This site poses a mixed chemical problem: exposed nonpolar patches sit among charged groups, and a binder must cover the first without burying the second unpaired. The target is TsaE, the ATPase subunit of a bacterial complex that modifies transfer RNA, here from Cytophagales. The binder is an antibody Fv, a paired heavy-chain and light-chain variable domain.

Target sequence: MEQLQIAGYSLSEIAQVAQKICNFAGEMRIWRFEGEMGAGKTTLIQAVVRALGSSDRVQSPTFGLVNQYQDPHTGEPMYHFDFYRLADEAEAYALGCEEYFDSGAYCFVEWAERIPTLLPAQHLHLRLEILDPEHRTIVVQKYE

Starting binder sequence: VH: DVQLQESGPGLVKPSQSLSLTCSVTGYSSTSDYIVNWIRQFPGNKLEWMGYIDDDEYTDYNPSLKNRVSITRDTSKNQFFLKLNSVTAEDTARYYCTRMDPYSEYWGQGTLVTVSA VL: DIVMTQSQKFMSTSVGDRVSITCKASQNVVAQLAWYQQKPGQSPKLLIYSTLLRHTGVPDRFTGSGSGTDFTLTINNMKSEDLADYFCQQLNQPPWTFGAGTKLELK

The two are predicted to dock like this:
């Protein structure tokens, strides 16, 4: 199992961390971000979206189970899901989450524990841990 | 739990600037947020005016033609709306709202009348 | 700008009815659709976000549905406290535009 570990990174290093993860990910498009609330999942997603060429503002989707971002140079969509508020996996199915996962677009998924049967088996798994208030550790694994 | 309260003058003369304050109190467990200004016209139409986020990034409704600015004072936990060159068509109830990742809060709104 | 259309400005209804309020977007909003309830003298209150998810504390007689550009708020077993104005809002791209609203009234 291939893995990438980056220990003790800070907010000032996050652009470099995002680029390393993009290089490691290769062609993998489904990225699962795992970590407790406040671990920096959305902040890292913003850095990844920028590393992939988008200047779109990434935000936590209080009103959006899914947000869409675009690379202005390619026009390709990137999707950002947050399933924290999901009461039932059937709701994600009713929103058509499988179509997004099957589209070939990047899909950045927070709280994928709420959709245990809908998340594709092949995905990039990013596990964030809080080291201290200003530092995080991340372990990245390819699930195939 | 978060509470928002709008304040400012209720009457503004045409061609002047409208200035409103949103005072935020209470606890939020998150540092990521968006504060919006939304107004409601006579006849109930709602218009999103713009937002400012926790990094002071702003985005504005282009329908306001650069008349709008949103700023904040983090030391006082306050957010400000300025709308320049007002006309009677800017008469509305003005709301501030806060969106956290999993929560949304609205102020009670403040009525602003633009009249000579 | 994405135009949100609520073609029914008024709807007459009775207590106990099933009521459906529609909203159409001028383009796909990627399920980023919210519904608000506003009673006289009150600020709008969030009912539904992401097309179908109820905000905390919203009774389960309120349901949201739809996809793409066509969205519906349904009130099952309508109660007198549900007489209000209802607005949709898209959150796909700024400006985050609202529909013009639908007012529920008693027959």
């Amino acid at each position: 199992m291939e893995q990438l570990q980056i220990a003790g990174y800070s907010l000032s290093e996050i652009a470099q961390v995002a680029q390393k993860i993009c290089n490691f990910a290769g062609e993998m498009r489904i990225w699962r971000f795992e970590g407790e609330m406040g671990a920096g999942k959305t902040t890292l997603i913003q850095a990844v979206v920028r590393a992939l060429g988008s200047s779109d503002r990434v935000q936590s989707p209080t009103f959006g189970l899914v947000n869409q971002y675009q690379d202005p140079h390619t026009g390709e969509p990137m999707y950002h899901f947050d399933f924290y508020r999901l009461a039932d996996e059937a709701e994600a199915y009713a929103l058509g989450c499988e179509e997004y996962f099957d589209s070939g677009a990047y899909c950045f998924v927070e709280w994928a524990e709420r959709i245990p049967t809908l998340l594709p088996a092949q995905h990039l798994h990013l596990r964030l841990e809080i080291l201290d208030p200003e530092h995080r550790t991340i372990v990245v694994q390819k699930y195939e | 739990d978060v509470q928002l309260q709008e304040s400012g003058p209720g009457l503004v003369k045409p061609s002047q600037s409208l200035s409103l304050t949103c005072s935020v109190t209470g606890y939020s467990s998150t540092s990521d947020y968006i504060v919006n200004w939304i107004r409601q016209f006579p006849g109930n139409k709602l218009e999103w005016m713009g937002y400012i986020d926790d990094d002071e990034y702003t985005d504005y409704n282009p329908s306001l033609k650069n008349r709008v600015s949103i700023t904040r004072d983090t030391s006082k936990n306050q957010f400000f709306l300025k709308l320049n060159s007002v006309t009677a068509e800017d008469t509305a109830r003005y709301y501030c709202t806060r969106m956290d990742p999993y929560s949304e809060y609205w102020g009670q709104g403040t009525l602003v009348t633009v009249s000579a | 700008d994405i135009v949100m259309t609520q073609s029914q400005k008024f709807m007459s209804t009775s207590v106990g009815d099933r009521v459906s309020i529609t909203c159409k977007a001028s383009q796909n909003v990627v399920a980023q659709l919210a519904w608000y309830q506003q009673k006289p003298g009150q600020s709008p209150k969030l009912l539904i976000y992401s097309t179908l998810l109820r905000h905390t504390g919203v009774p389960d007689r309120f349901t949201g549905s739809g996809s793409g550009t066509d969205f519906t708020l349904t009130i099952n077993n309508m109660k007198s406290e549900d007489l209000a104005d209802y607005f949709c809002q898209q959150l796909n791209q700024p400006p985050w535009t609202f529909g013009a609203g639908t007012k529920l009234e008693l027959k």

A target loop running from Arg57 to Leu65 offers nonpolar groups, notably Phe63 and Leu65, with small Gly64 between them. Around it lie charged residues (Arg57, Asp82, Arg85, Glu91), the strand residues Val66 to Gln68, and a helix that presents Leu95. At the outset, heavy-chain Asp53 and Asp55 form salt bridges with target Arg57, while the light chain covers much of the Phe63 loop and the helix.

Residues are numbered sequentially along each chain, not by an antibody scheme. Everything said here about structure or binding is computed; nothing has been measured. Each design changes one residue of the incumbent, the best design so far.

### Light-chain Leu52 to Ala

Against the target, the light-chain Leu52 to Ala form is predicted to perform worse than the incumbent, which stays in place. Leu52, in CDR-L2, lies against target Glu91 and Leu95 on the helix. The model gives no reliable placement for the Ala variant, so its contacts cannot be compared. A plausible inference is that the smaller side chain leaves part of the helix's nonpolar surface uncovered.

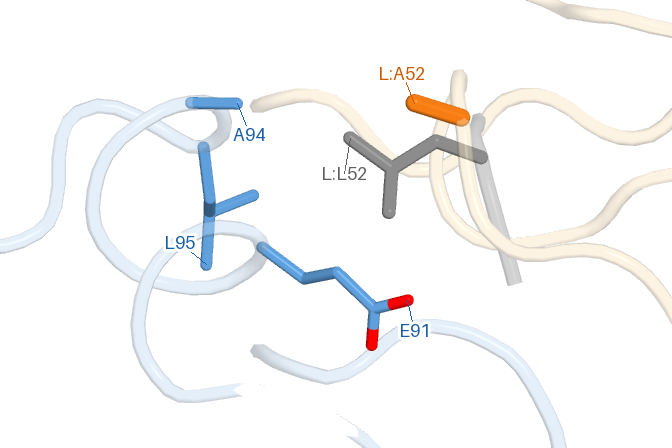
Light-chain Leu52 to Ala near target Glu91, Ala94 and Leu95, with the old side chain in gray, the new one in orange and the target's residues in blue. In every panel, a dashed line is a polar contact in that particular model; a bond that most other predictions lack is treated as absent in the text.

### Light-chain Ser50 to Arg

Against the incumbent, the light-chain Ser50 to Arg variant loses heavily on predicted affinity, and it is not carried forward. Ser50, in CDR-L2, uses its side chain to hydrogen-bond to the backbone of target Phe63 and Leu65, and it sits close against Gly64 and Leu65. No trustworthy arrangement is predicted for the Arg variant. The likely trouble is size: a long, charged side chain replaces a very small one.

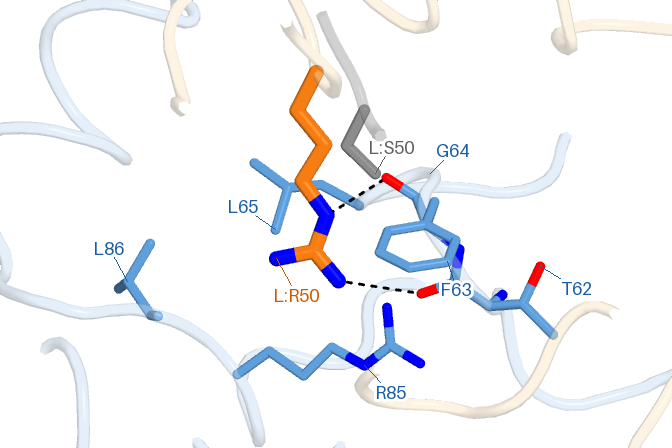
Light-chain Ser50 to Arg beside target Thr62, Phe63, Gly64, Leu65, Arg85 and Leu86.

### Light-chain Tyr49 to Leu

The light-chain Tyr49 to Leu change seems to help, as far as the prediction goes, and this design becomes the incumbent. Tyr49 is a framework residue that rests on target Phe63 and Arg85. Leu49 keeps the Phe63 contact and exchanges Arg85 for Gly64. Elsewhere, heavy-chain Tyr102 loses its contact with target Met37. The gain may reflect a smaller, wholly nonpolar side chain suiting the surface around Phe63.

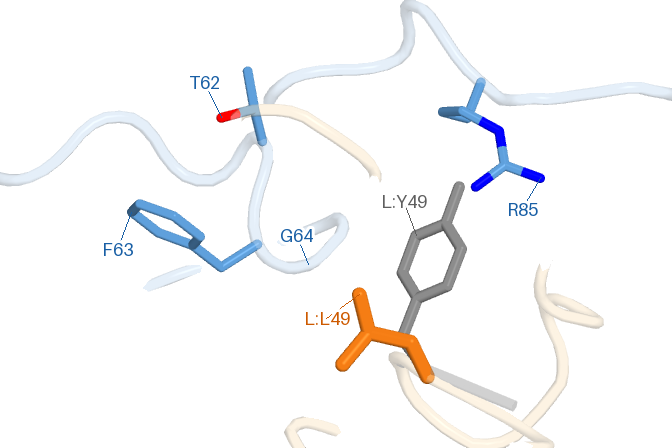
Light-chain Tyr49 to Leu with target Thr62, Phe63, Gly64 and Arg85.

### Light-chain Ala31 to Gly

When light-chain Ala31 to Gly is introduced into the incumbent, predicted binding to the target is weakened, so the incumbent is kept. Ala31, in CDR-L1, makes only marginal contact with target Val66 and Leu95. Gly31 has no side chain beyond hydrogen and grazes Tyr100 instead. Losing the small nonpolar methyl group is a reasonable explanation, though contacts this slight offer thin evidence.

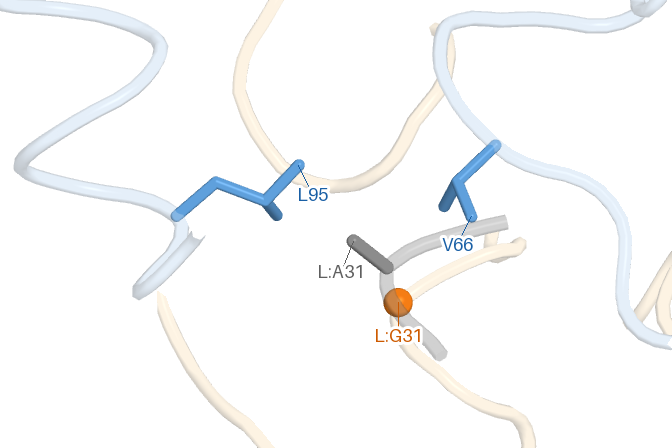
Light-chain Ala31 to Gly near target Val66 and Leu95.

### Heavy-chain Tyr102 to Trp

The heavy-chain Tyr102 to Trp variant's affinity for the target is estimated to be far higher than that of the incumbent, and it takes over that role. Tyr102, in CDR-H3, touches target Thr62, Tyr84 and Arg85, hydrogen-bonds to Asp82, and shares a backbone-to-backbone hydrogen bond with Thr62. Trp102 gives up those hydrogen bonds but lies across Gly64, Leu65, Asp82 and Arg85. New contacts also appear elsewhere: heavy-chain Ile34 with Pro61, light-chain Leu91 with Phe63, and a backbone hydrogen bond between heavy-chain Pro101 and Gly64. The larger aromatic surface probably outweighs the lost polar contacts.

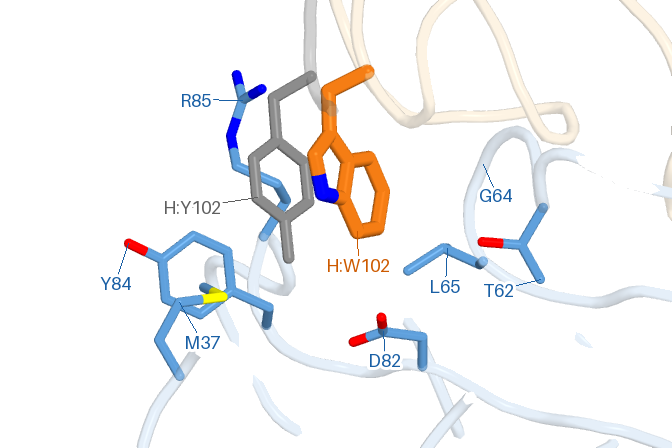
Heavy-chain Tyr102 to Trp among target Met37, Thr62, Gly64, Leu65, Asp82, Tyr84 and Arg85.

### Heavy-chain Asp32 to Glu

Mutant heavy-chain Asp32 to Glu; predicted target binding is severely diminished, and the incumbent stands. Asp32, in CDR-H1, sits against target Pro61. Glu32 has only faint contact with Ser60 and Phe63. Some contacts are gained elsewhere, but heavy-chain Ile34 leaves Pro61, the backbone hydrogen bond between heavy-chain Pro101 and Gly64 disappears, and light-chain Leu53 leaves Arg85. Because the charge is unchanged, the extra length of Glu is the likelier cause.

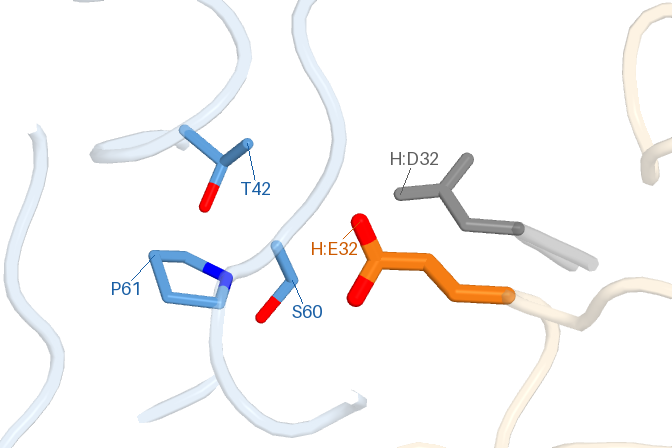
Heavy-chain Asp32 to Glu near target Thr42, Ser60 and Pro61.

### Heavy-chain Pro101 to Leu

Against the target, the heavy-chain Pro101 to Leu form is predicted to perform worse than the incumbent, which remains unchanged. Pro101, in CDR-H3, shares a backbone hydrogen bond with target Gly64, and Leu101 preserves it. The added nonpolar bulk gains no contact of its own. Meanwhile, heavy-chain Trp102 loses Leu65 and light-chain Leu49 loses Phe63, while heavy-chain Ile34 gains Phe63. The larger side chain may disturb its neighbors without repaying the cost.

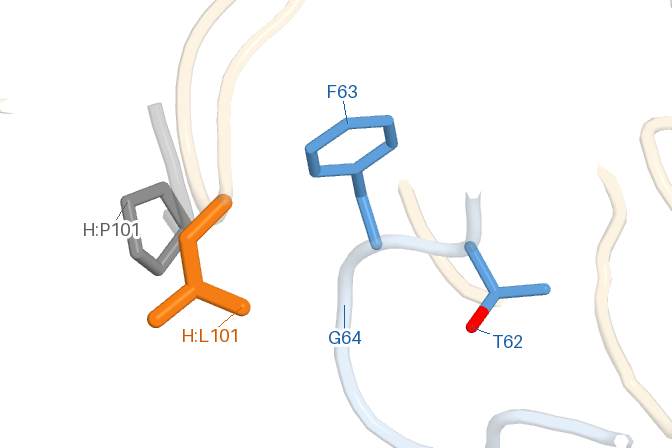
Heavy-chain Pro101 to Leu beside target Thr62, Phe63 and Gly64.

### Heavy-chain Pro101 to Val

Against the incumbent, the heavy-chain Pro101 to Val variant loses by a wide margin on predicted affinity, and it is set aside. Val101 touches target Thr62, but the backbone hydrogen bond with Gly64 is gone. Heavy-chain Trp102 also loses Leu65, and light-chain Leu91 loses Phe63. The missing backbone bond is a plausible contributor, since the Leu variant at this position kept it and fell less far.

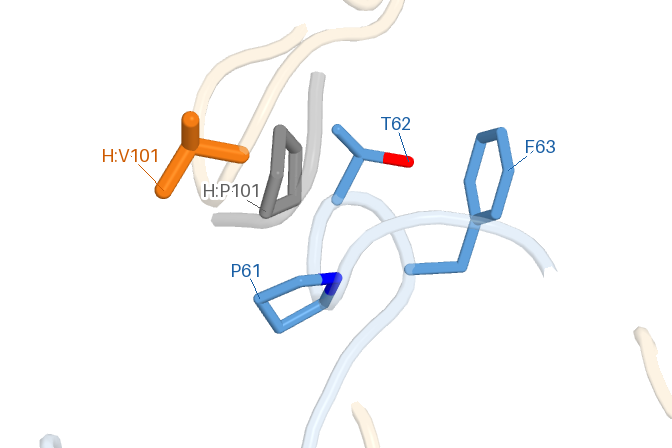
Heavy-chain Pro101 to Val with target Pro61, Thr62 and Phe63.

### Light-chain Leu52 to Asn

The light-chain Leu52 to Asn change seems to hurt badly in the prediction, and the incumbent is retained. Leu52 still covers target Glu91 and Leu95, while the Asn variant has no dependable modelled placement. Asn is closer to Leu in size than Ala is, yet its predicted loss is larger. That suggests polarity matters here as well as size: an amide is a poor replacement for a nonpolar side chain beside Leu95.

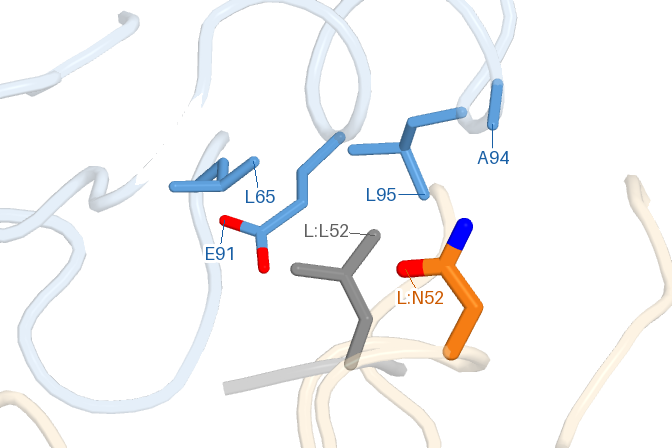
Light-chain Leu52 to Asn near target Leu65, Glu91, Ala94 and Leu95.

### Light-chain Ala31 to Val

When light-chain Ala31 to Val is introduced into the incumbent, predicted binding to the target is greatly weakened, and the design goes no further. Val31 makes a fuller contact with target Leu95 than Ala31 does, but the whole modelled pose shifts. Heavy-chain Ile34 loses Pro61, Trp102 loses Gly64, and Pro101 loses its backbone hydrogen bond to Gly64, despite a few gains elsewhere. The added bulk probably costs more through this shift than it earns locally.

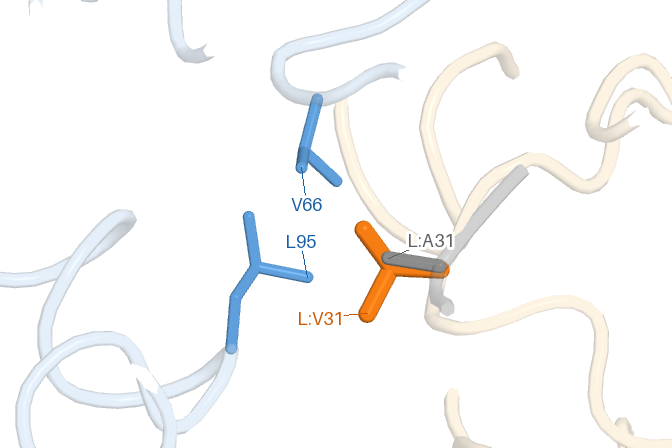
Light-chain Ala31 to Val beside target Val66 and Leu95.

### Light-chain Thr51 to Val

The light-chain Thr51 to Val variant's affinity for the target is estimated to be higher than that of the incumbent, so this design takes its place. Residue 51, in CDR-L2, rests on target Leu95 both before and after. Val has nearly the shape of Thr but lacks the hydroxyl group, which may suit a nonpolar neighbor better. Heavy-chain Ile34 and light-chain Trp96 also gain contact with Gln59, and heavy-chain Pro101 with Pro61.

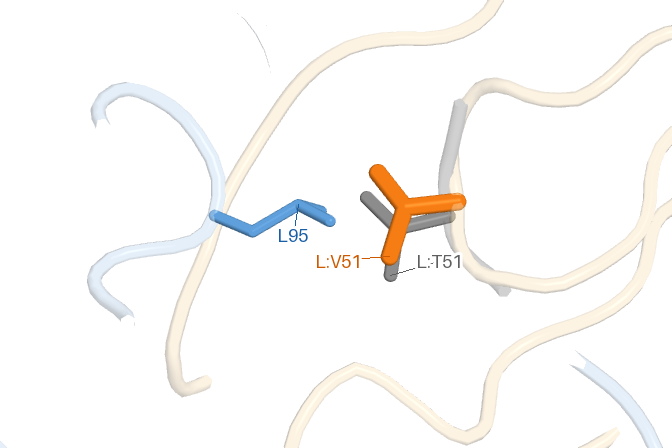
Light-chain Thr51 to Val against target Leu95.

### Light-chain Asn28 to Leu

Mutant light-chain Asn28 to Leu; predicted target binding is diminished, and the incumbent is kept. Residue 28, in CDR-L1, brushes target Tyr100 with either side chain. Other contacts rearrange: light-chain Gln32 gains a hydrogen bond to the backbone of Phe63 but leaves Val66, while heavy-chain Ile34 and Pro101 lose Gln59 and Pro61 respectively. With gains and losses mixed, the contacts do not clearly explain the result.

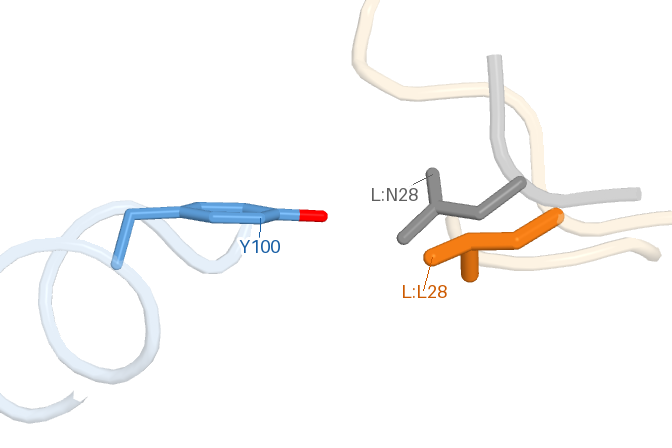
Light-chain Asn28 to Leu near target Tyr100.

### Light-chain Val30 to Ile

Against the target, the light-chain Val30 to Ile form is predicted to perform far worse than the incumbent, which holds its place. Val30, in CDR-L1, lies against target Tyr79 and Tyr100. Ile30 keeps both and adds Gln68, so the local contacts do not account for the loss. Farther away, heavy-chain Ile34 and light-chain Trp96 lose Gln59, and heavy-chain Pro101 loses Pro61. Perhaps the slightly larger side chain fits too tightly.

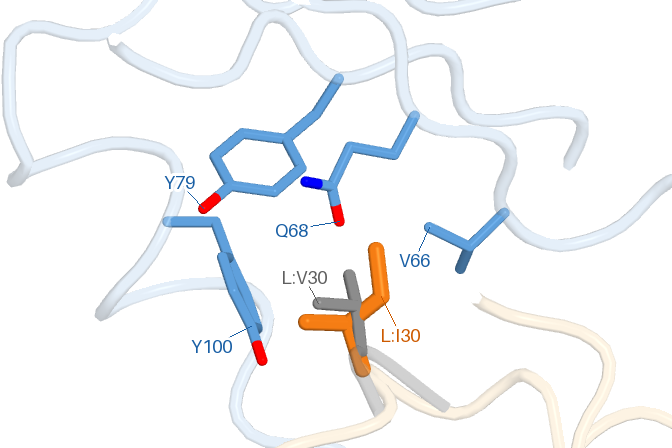
Light-chain Val30 to Ile among target Val66, Gln68, Tyr79 and Tyr100.

### Light-chain Val51 to Met

Against the incumbent, the light-chain Val51 to Met variant loses on predicted affinity, and Val51 stays. Met51 still rests on target Leu95, so the local contact again says little. The contacts of heavy-chain Ile34 and light-chain Trp96 with Gln59, and of heavy-chain Pro101 with Pro61, are lost. Met is nonpolar too, so its greater length is the likelier drawback.

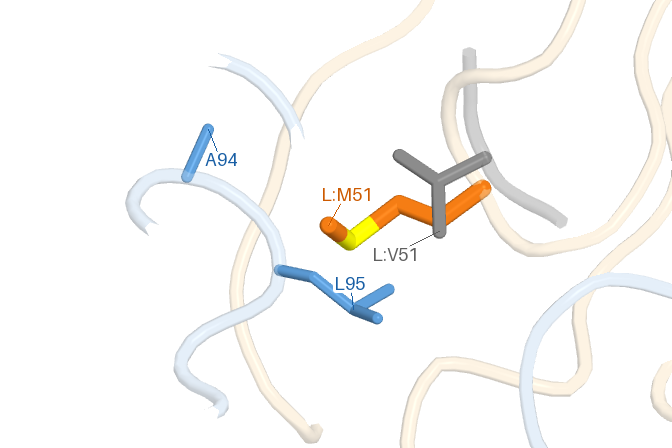
Light-chain Val51 to Met near target Ala94 and Leu95.

### Heavy-chain Pro101 to Lys

The heavy-chain Pro101 to Lys change seems to do almost nothing to predicted affinity, and the incumbent is retained. Pro101 touches target Pro61 and shares the backbone hydrogen bond with Gly64. Lys101 keeps that bond, forms a salt bridge with Asp82, and hydrogen-bonds to Thr62 and to the backbone of Gly64. It gives up Pro61, and heavy-chain Ile34 loses Gln59. The new charge pairing may simply offset these losses.

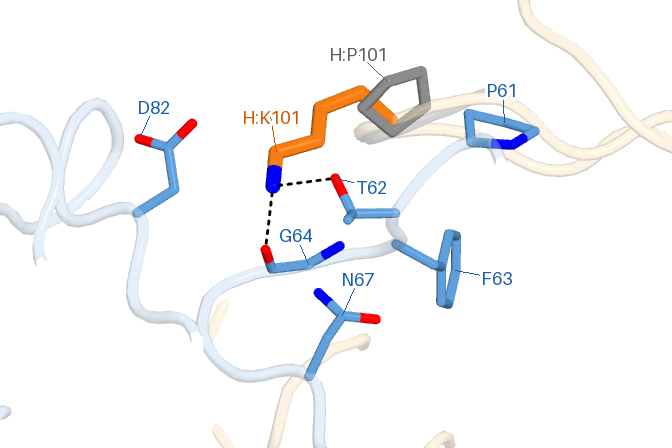
Heavy-chain Pro101 to Lys with target Pro61, Thr62, Phe63, Gly64, Asn67 and Asp82.

### Heavy-chain Trp102 to Phe

When heavy-chain Trp102 to Phe is introduced into the incumbent, predicted binding to the target is drastically weakened, and Trp102 remains. Phe102 keeps target Gly64, Asp82 and Arg85 but loses Leu65. Heavy-chain Ile34 and Pro101 also lose Gln59 and Pro61 respectively. Phe is aromatic but smaller, which suggests that aromatic character alone is not enough and that the breadth of Trp matters.

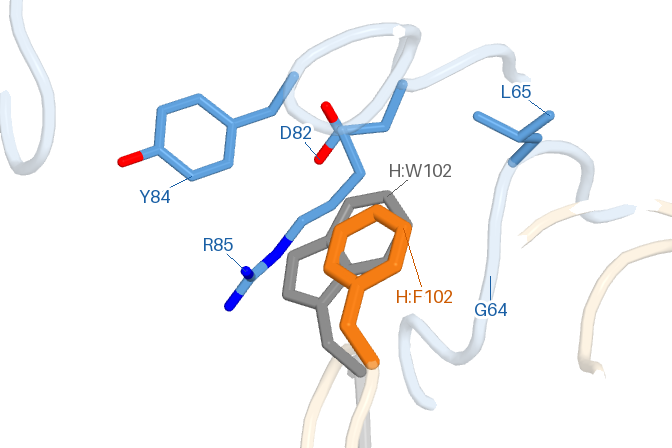
Heavy-chain Trp102 to Phe beside target Gly64, Leu65, Asp82, Tyr84 and Arg85.

### The best design

The overall best design carries three substitutions: light-chain Tyr49 to Leu, heavy-chain Tyr102 to Trp, and light-chain Thr51 to Val. It is predicted to bind far better than the starting design.

Final binder sequence: VH: DVQLQESGPGLVKPSQSLSLTCSVTGYSSTSDYIVNWIRQFPGNKLEWMGYIDDDEYTDYNPSLKNRVSITRDTSKNQFFLKLNSVTAEDTARYYCTRMDPWSEYWGQGTLVTVSA VL: DIVMTQSQKFMSTSVGDRVSITCKASQNVVAQLAWYQQKPGQSPKLLILSVLLRHTGVPDRFTGSGSGTDFTLTINNMKSEDLADYFCQQLNQPPWTFGAGTKLELK

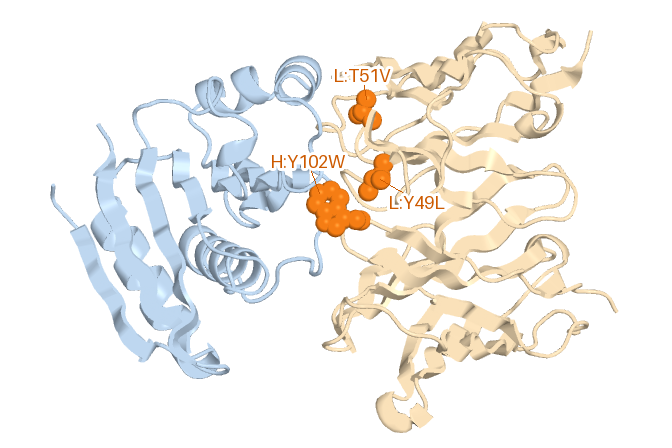
The whole final complex, with the target in pale blue, the binder in pale orange, and the side chains that differ from the start shown as orange spheres.

### What this target wants from a binder

The predictions favor a broad aromatic side chain at heavy-chain position 102, where Trp covers target Gly64, Leu65, Asp82 and Arg85; both Tyr and Phe fare far worse. Beside it, position 101 does best with Pro or Lys. Leu and Val are disfavored there, and keeping the backbone hydrogen bond to Gly64 appears useful but not sufficient. At heavy-chain position 32, Asp is favored over the longer Glu.

On the light chain, the helix around Leu95 favors nonpolar side chains of the right size: Leu at 52, and Val at 51 rather than Thr or Met. Leu at 49 is favored over Tyr beside Phe63. Positions 30 and 31 tolerate little change, with Val and Ala preferred over the alternatives tried. Position 50 favors a small side chain that can hydrogen-bond to the loop's backbone, as Ser does, and a bulky Arg should be avoided.

Heavy-chain Asp53 pairs with target Arg57 in the final model, and light-chain Gln32 hydrogen-bonds to the backbone of Val66. Neither was varied, so keeping them is sensible but untested. The broader lesson is to match size and polarity closely, because a substitution that adds a local contact can still cost predicted affinity.